The starting design is an antibody Fv modelled against a heavy-metal-associated domain-containing protein from Gemmatimonadota, with both chains gathered around the target loop that leads into its first helix. Structures and outcomes here are all computed, so every statement about binding is a prediction with no measurement behind it.

Target sequence: METARLKIGGMTCGHCVETVEKVLQNQGGVRNATVHLDSGAADVEYDAGSIAPEQLIAAVEAEGYTAAIGGNSAGGAR

Starting design: VH: EVQLLESGGGLVQPGGSLRLSCAASGFTFSDYIMSWVRQAPGKGLEWVSAIDPVFGLTYYADSVKGRFTISRDNSKNTLYLQMNSLRAEDTAVYYCAKVNLEDGGKLFWGQGTLVTVSS VL: DIVMTQSPDSLAVSLGERATINCKSSQSLYDSKRKGDWFAWYQQKPGQPPKLLIYWGSTRESGVPDRFSGSGSGTDFTLTISSLQAEDVAVYYCQQAYSTPITFGQGTKVEIK

Modelled complex:
């Protein structure tokens, strides 16, 4: 299991946040997705053998948001 | 302490343009969604526009799309609203607002700046 | 767009008595993960910006007197002023932040009877 940090643009409301959380959580190979509301970021715990971070980005973008690989984790704790 | 101070309001003729500014202090401006909300004299509140902090993505109410442009300059802690093709119905007090998603999308409001669109 | 409908449009209440303002949203605002509603109440006095009273449906903002309380969830919300004071004369607005465009109720004017 690895963790990816994504920067996510377009989360301006509750529905937006729920949609991003749902789409990330529903990807095959994702164990957990945590969205950090005011920083516009998500920490995603995933199986690298099943899915790559680029596929996570594509899934978020398919819902109409903007996503990119982020540098630093905001939280880290569960 | 969070402070938002709007400026740039005034009297303008229909079809004219104005640029509003909002000077922000007391928080990390670059981390927050910023918004404009307006209130016509004696009327209720209407959300106008928002800009996201991550990629600068912009959102507009249908009533202003194509005429207004929201922008931010994080190096100056300043939010802007460029208003073009102004109409009488754009007459309002314009409030700058900080959006706190962690707290359910609650707004912190500036003092407002009056825009009057009249012949 | 989510329509926010307040009732009544205006309200006259004697000093020290209870004032009750209702707000109904056209869609549920409840967030089960965050266990709160994307909903807030604001007070606005003449010549002033709106001031936050209640967020997450029922959480009172710091510095807001205890006589203000928010209740309800989903689509039906209530602001209660348990003992109206002279300084509570204002227009009150509800707000949803669940869906863009962010929308407000039309306002409820509260006056002393």
């Amino acid at each position: 299991m690895e963790t990816a940090r994504l920067k996510i643009g377009g989360m301006t409301c509750g529905h937006c946040v729920e949609t991003v959380e749902k789409v990330l959580q529903n990807q095959g190979g994702v164990r957990n997705a945590t969205v950090h509301l005011d920083s516009g970021a998500a920490d995603v715990e995933y199986d690298a053998g099943s899915i790559a971070p680029e596929q996570l980005i594509a899934a978020v973008e398919a819902e109409g948001y903007t996503a990119a690989i982020g540098g630093n984790s905001a939280g880290g704790a569960r | 302490e969070v402070q938002l101070l709007e400026s740039g309001g005034g009297l303008v003729q229909p079809g004219g343009s104005l640029r509003l500014s909002c000077a922000a202090s007391g928080f990390t401006f670059s981390d927050y969604i910023m918004s404009w909300v307006r209130q016509a004299p004696g009327k209720g509140l209407e959300w106008v526009s928002a800009i996201d902090p991550v990629f600068g993505l912009t959102y507009y109410a249908d009533s202003v799309k194509g005429r207004f442009t929201i922008s931010r300059d994080n190096s100056k802690n300043t939010l802007y609203l460029q208003m073009n093709s102004l109409r009488a119905e754009d007459t309002a007090v314009y409030y700058c607002a900080k959006v706190n998603l962690e707290d359910g999308g609650k707004l912190f409001w500036g003092q407002g700046t009056l825009v009057t669109v009249s012949s | 767009d989510i329509v926010m409908t307040q009732s009544p449009d205006s309200l006259a209440v004697s000093l020290g008595e209870r004032a009750t303002i209702n707000c109904k949203s056209s869609q549920s605002l409840y967030d089960s993960k965050r266990k709160g509603d994307w909903f807030a109440w604001y007070q606005q006095k003449p010549g002033q910006p709106p001031k936050l009273l209640i967020y997450w449906g029922s959480t009172r903002e710091s510095g807001v007197p205890d006589r203000f309380s928010g209740s309800g969830s989903g689509t039906d919300f209530t602001l209660t002023i348990s003992s109206l004071q002279a300084e509570d004369v204002a227009v009150y607005y509800c707000q949803q932040a669940y869906s863009t465009p962010i929308t407000f109720g039309q306002g409820t004017k509260v006056e002393i009877k």

Numbering is sequential along each chain. Binder residues carry HC (heavy chain) or LC (light chain), and residues without a prefix belong to the target.

In CDR-H2, HC V54, HC F55 and HC L57 cover the target strand at K7, I8 and G9. HC I33, HC Y59 and HC L101 surround T12, while CDR-H3 meets L37 and D38. The CDR-L3 backbone hydrogen-bonds to G14 and H15 at the start of the helix, and LC K33 and LC R34 form salt bridges with E21.

In silico, HC I33V + LC Y98L should lower affinity for the target. The shorter valine in CDR-H1 still rests on T12. Leucine in CDR-L3 keeps the backbone bonds to G14 and H15 but gives up tyrosine's hydrogen bond to E18. LC T100 also loses its bond to T12, so lost polar contacts may explain the decline.

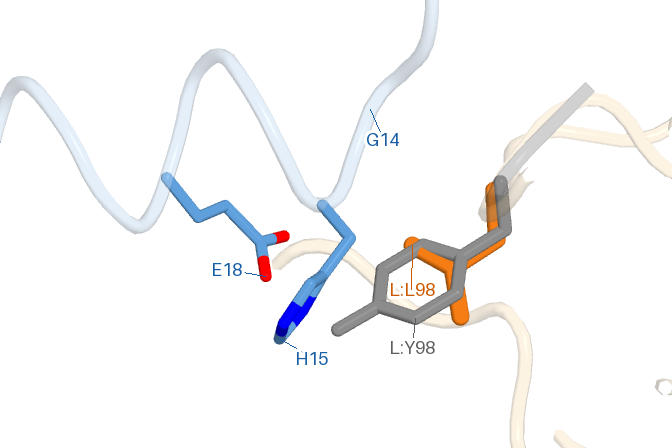
LC Y98L beside target G14, H15 and E18, with the old side chain gray, the new one orange and target residues blue. Each close-up shows one of several predicted models, with close polar atoms joined by dashes; a bond that most other predictions lack is treated as absent in the text.

When HC V54I + LC W38L goes into the binder, predicted affinity falls sharply, and no reliable pose emerges. HC V54 had fitted against K7, I8 and G40, and LC W38 against G14. Isoleucine may crowd the first site, or leucine may cover the exposed glycine less well than a flat ring.

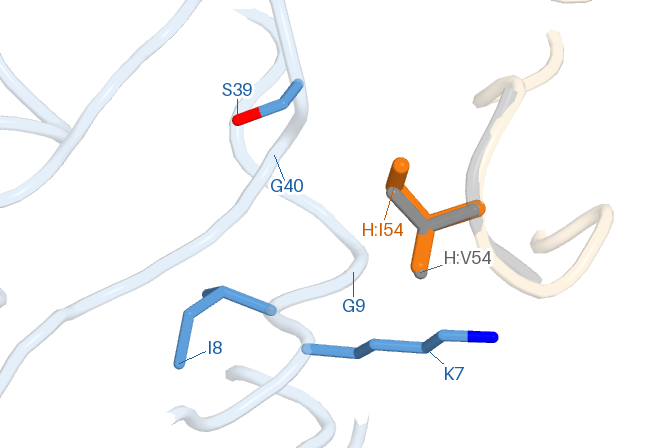
HC V54I near target K7, I8, G9, S39 and G40.

The HC N100T + LC Y98L variant is predicted to bind better and becomes the running best. Threonine in CDR-H3 only grazes D38, as asparagine did, and the leucine again gives up E18. Since LC Y98L also appeared in a weaker variant, its partner swap seems to matter. Threonine may help shape the loop, though its contacts do not show how.

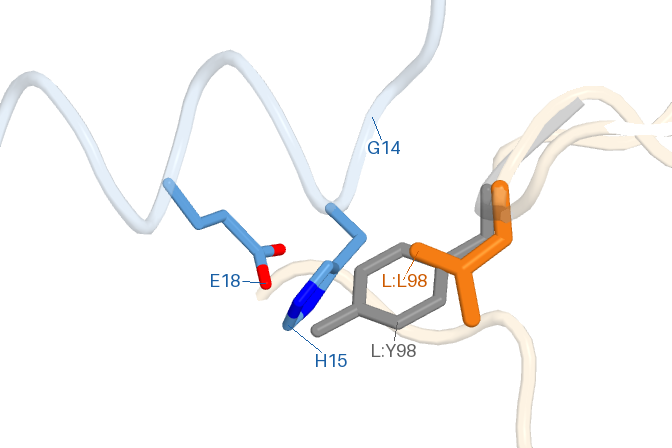
LC Y98L near target G14, H15 and E18.

Engineered into the running best, HC D52Y + HC V54P greatly loosens modelled binding. Tyrosine reaches T12, where aspartate only brushed G9 and G10, and proline retains K7 and I8. However, HC I33 loses T12, HC F55 loses T66 and HC L57 loses G9, suggesting that added bulk or a constrained backbone unseats CDR-H2.

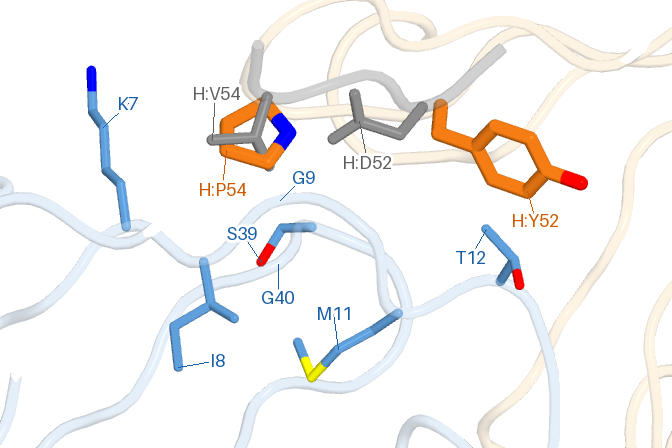
HC D52Y + HC V54P near target K7, I8, G9 and T12.

In silico, HC D31R + HC V54Y should lower affinity substantially. Arginine in CDR-H1 drops the backbone bond to S39 and hardly reaches D38, despite their opposite charges. Tyrosine keeps K7 but loses I8. CDR-H3 also loses hydrogen bonds to L37 and D38, so the larger side chains may push the heavy chain out of position.

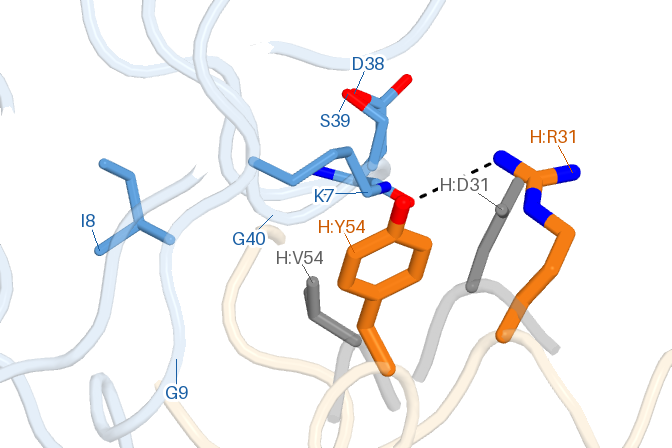
HC D31R + HC V54Y near target K7, I8, D38 and S39.

With HC I33V + LC A97S in the binder, predicted affinity rises, and both swaps are carried forward. Valine keeps T12, serine keeps the backbone bond to G14, and HC L101 regains contact with T12. Small side chains may let the loops close around that threonine, although neither swap can be credited alone.

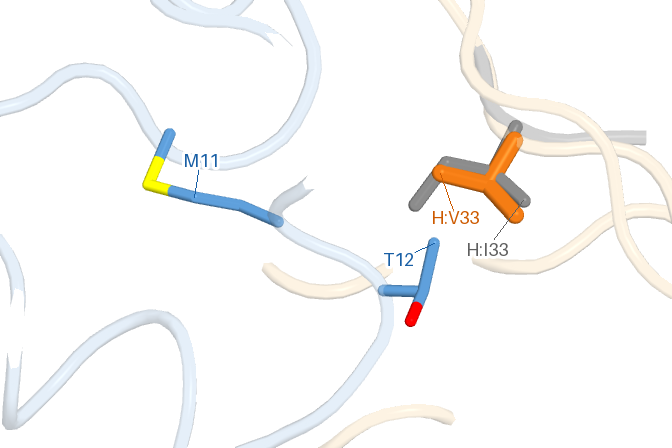
HC I33V near target M11 and T12.

The HC D31T + HC T100I + HC E102I variant is expected to bind far worse. The first two positions lose their faint target contacts. HC I102 still lies against L37 and D38 but lacks glutamate's hydrogen bonds, and HC L101 loses its own bond to D38. These losses appear to outweigh any relief from removing a negative charge beside D38.

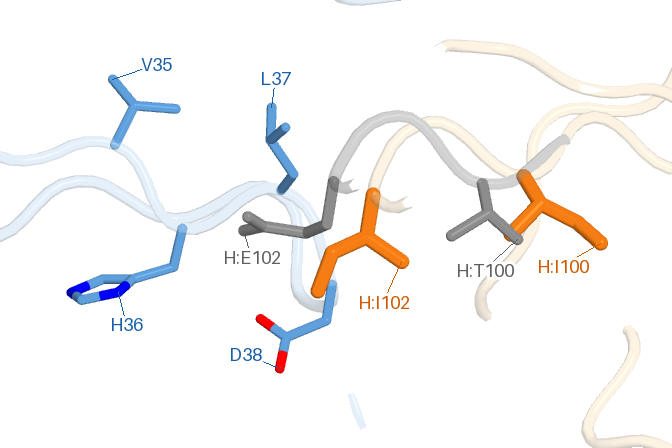
HC T100I + HC E102I near target V35, H36, L37 and D38.

Built into the running best, HC Y32S + HC V33R + HC E102Y severely weakens predicted binding and leaves no dependable pose. The swaps remove a ring from D38, put a long charged side chain where valine met T12, and replace the glutamate bonded to the L37 backbone. Any of these could be responsible.

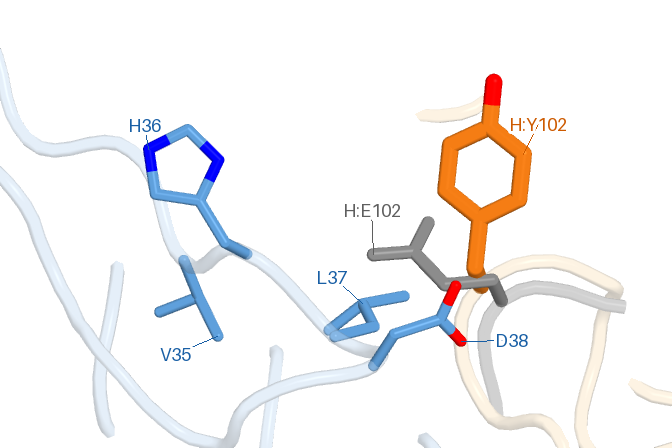
HC E102Y near target V35, H36, L37 and D38.

In silico, HC V99T + LC S97F should lower affinity markedly. Threonine, like valine, scarcely meets D38. Phenylalanine keeps the G14 backbone bond and reaches T12 and C13, while HC L101 loses T12. The ring may compete with that leucine for space, or the polar threonine may unsettle CDR-H3.

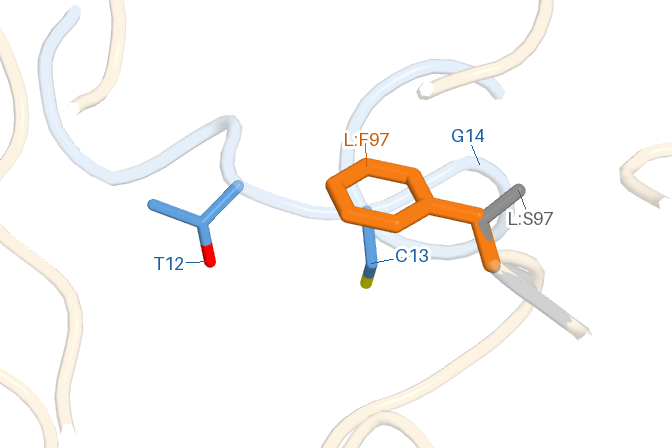
LC S97F near target T12, C13 and G14.

When HC Y32W + HC T100V + LC S97R is introduced, computed affinity falls. Tryptophan keeps D38 and adds R78, while valine stays peripheral. Arginine bonds to the T12 backbone and touches C13, but LC L98 stops packing against H15 and LC T100 against C13. A long side chain at LC 97 again seems to gain contacts at its neighbors' expense.

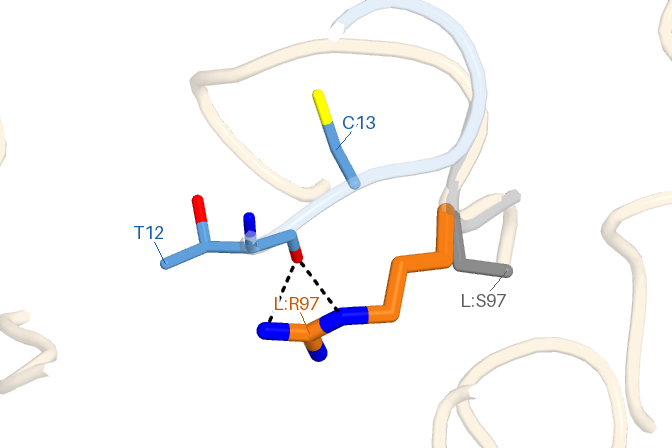
LC S97R near target T12 and C13.

The HC E102D + LC K33R + LC S97A variant is predicted to bind much worse. Arginine preserves the E21 salt bridge, and alanine the G14 backbone bond. Aspartate keeps the negative charge near D38 but loses both the hydrogen bond and the packing with L37. Its shorter reach is the likeliest cause, though the swap is not isolated.

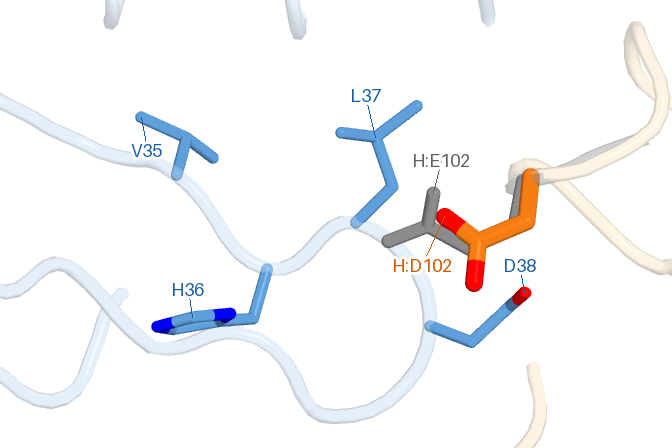
HC E102D near target V35, H36, L37 and D38.

Engineered into the running best, LC K33T + LC L98N + LC S99I roughly preserves modelled binding and is not carried forward. Threonine abandons the E21 salt bridge, and isoleucine only skims C13 and H15. Asparagine keeps the backbone bonds and trades leucine's packing for another hydrogen bond to the H15 backbone. Either the lysine's bridge is dispensable or the other swaps offset its loss.

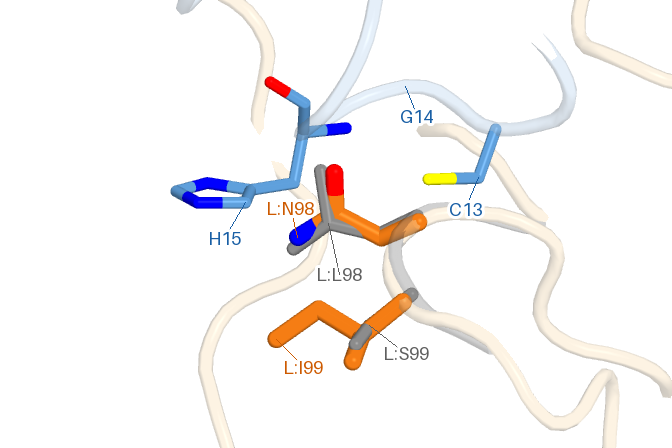
LC L98N + LC S99I near target C13, G14 and H15.

In silico, HC E102Y + LC L98P should lower affinity steeply, and the complex has no convincing pose. Tyrosine again replaces the glutamate that held L37. Proline has no backbone NH and restricts loop shape, which could disturb the bonds that leucine made with G14 and H15.

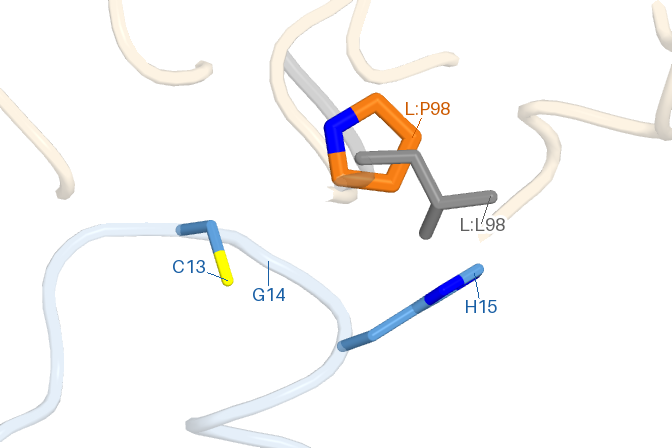
LC L98P near target C13, G14 and H15.

With HC V54I + HC V99T in place, predicted affinity falls a long way. Isoleucine keeps I8 but shifts from K7 toward S39 and G40, and threonine remains marginal at D38. The shift suggests a tight fit at HC 54, but both swaps have appeared only in much weaker variants, so either may be costly.

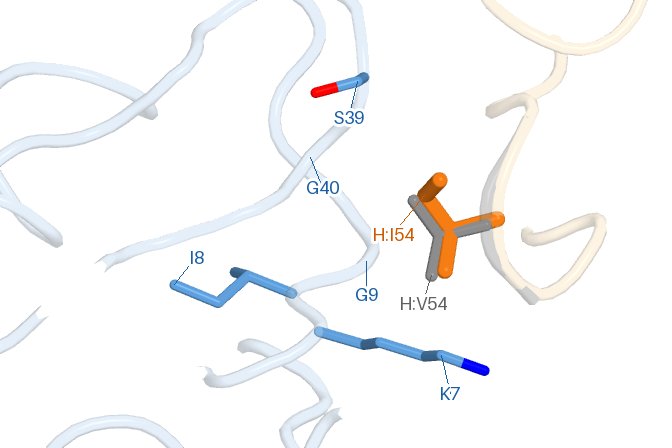
HC V54I near target K7, I8, G9, S39 and G40.

The HC L101F + LC T100W variant is expected to bind far worse. Phenylalanine retains all of leucine's contacts and adds M11. Tryptophan makes only glancing contact with C13, against which threonine had packed, and LC L98 no longer packs against G14. Two added rings probably overfill the space around this target loop.

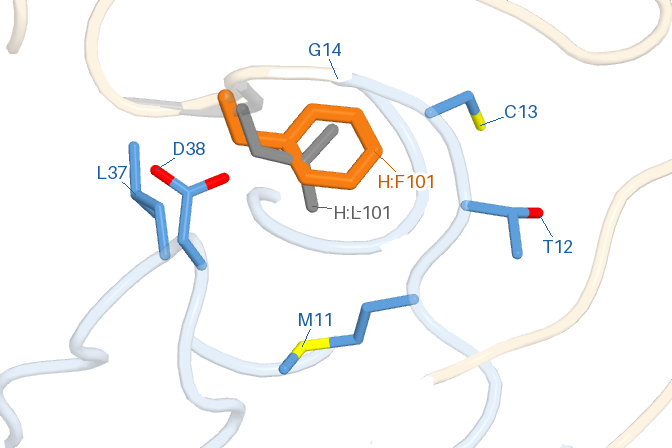
HC L101F near target M11, T12, C13 and L37.

Built into the running best, HC D31N + LC F39L + LC P101H tightens predicted binding, and all three swaps are kept. Asparagine settles against S39 with a backbone hydrogen bond, where aspartate made only slight contact. Removing a negative charge near D38 may help. Neither LC position touches the target steadily before or after, but LC T100 regains its bond to T12, so they may contribute indirectly.

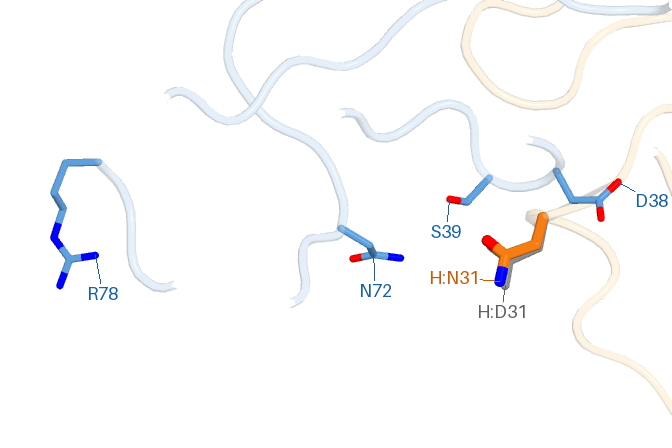
HC D31N near target D38, S39, N72 and R78.

In silico, HC F55Y + LC S97A should lower affinity. Tyrosine keeps G9 and T66 and exchanges packing against K7 for a hydrogen bond to its backbone. Alanine keeps the G14 bond. The contacts leave it unclear whether the cost comes from the hydroxyl gained or the one lost.

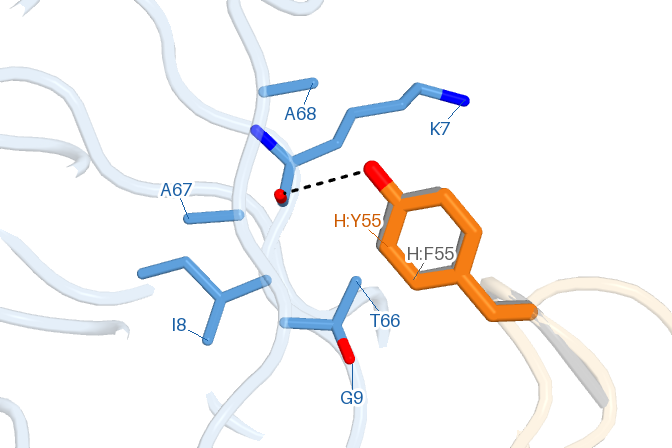
HC F55Y near target K7, G9 and T66.

The best design overall carries HC D31N + HC I33V + HC N100T + LC F39L + LC A97S + LC Y98L + LC P101H. It is predicted to bind far better than the starting design, and its interface is modelled with confidence.

Final design: VH: EVQLLESGGGLVQPGGSLRLSCAASGFTFSNYVMSWVRQAPGKGLEWVSAIDPVFGLTYYADSVKGRFTISRDNSKNTLYLQMNSLRAEDTAVYYCAKVTLEDGGKLFWGQGTLVTVSS VL: DIVMTQSPDSLAVSLGERATINCKSSQSLYDSKRKGDWLAWYQQKPGQPPKLLIYWGSTRESGVPDRFSGSGSGTDFTLTISSLQAEDVAVYYCQQSLSTHITFGQGTKVEIK

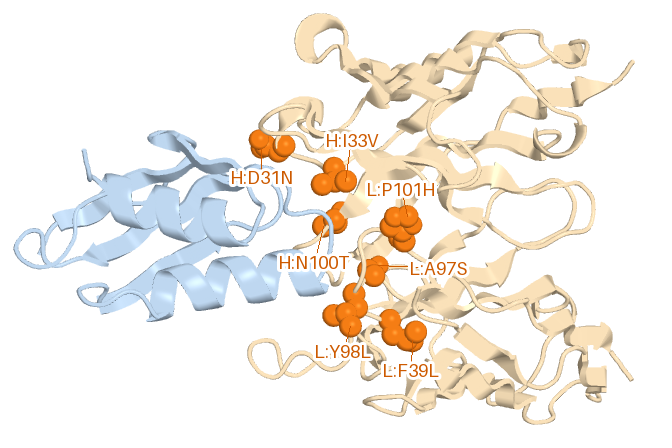
The whole final complex, with the target pale blue, the binder pale orange and side chains that differ from the start shown as orange spheres.

The predictions favor a close fit built from compact side chains and backbone hydrogen bonds, although every preference is inferred from combined swaps. The K7 to G9 strand suits nonpolar cover from HC V54, HC F55 and HC L57. T12 suits modest hydrophobic residues at HC V33 and HC L101, alongside HC Y59 and a hydrogen bond from LC T100.

At L37 to S39, the models favor HC E102, long and polar enough to bond to the L37 backbone, together with the HC Y32 ring on D38 and neutral HC N31 on S39. At G14 and H15, they favor LC W38 over the glycine, small LC S97 and intact CDR-L3 backbone bonds, with some side-chain freedom at LC 98. Positive charge from LC K33 and LC R34 complements E21, though the lysine may be replaceable.

The predictions argue against replacing HC V54 or HC E102, putting proline at LC 98, or crowding T12 and C13 with large side chains, even when the added bulk makes new contacts.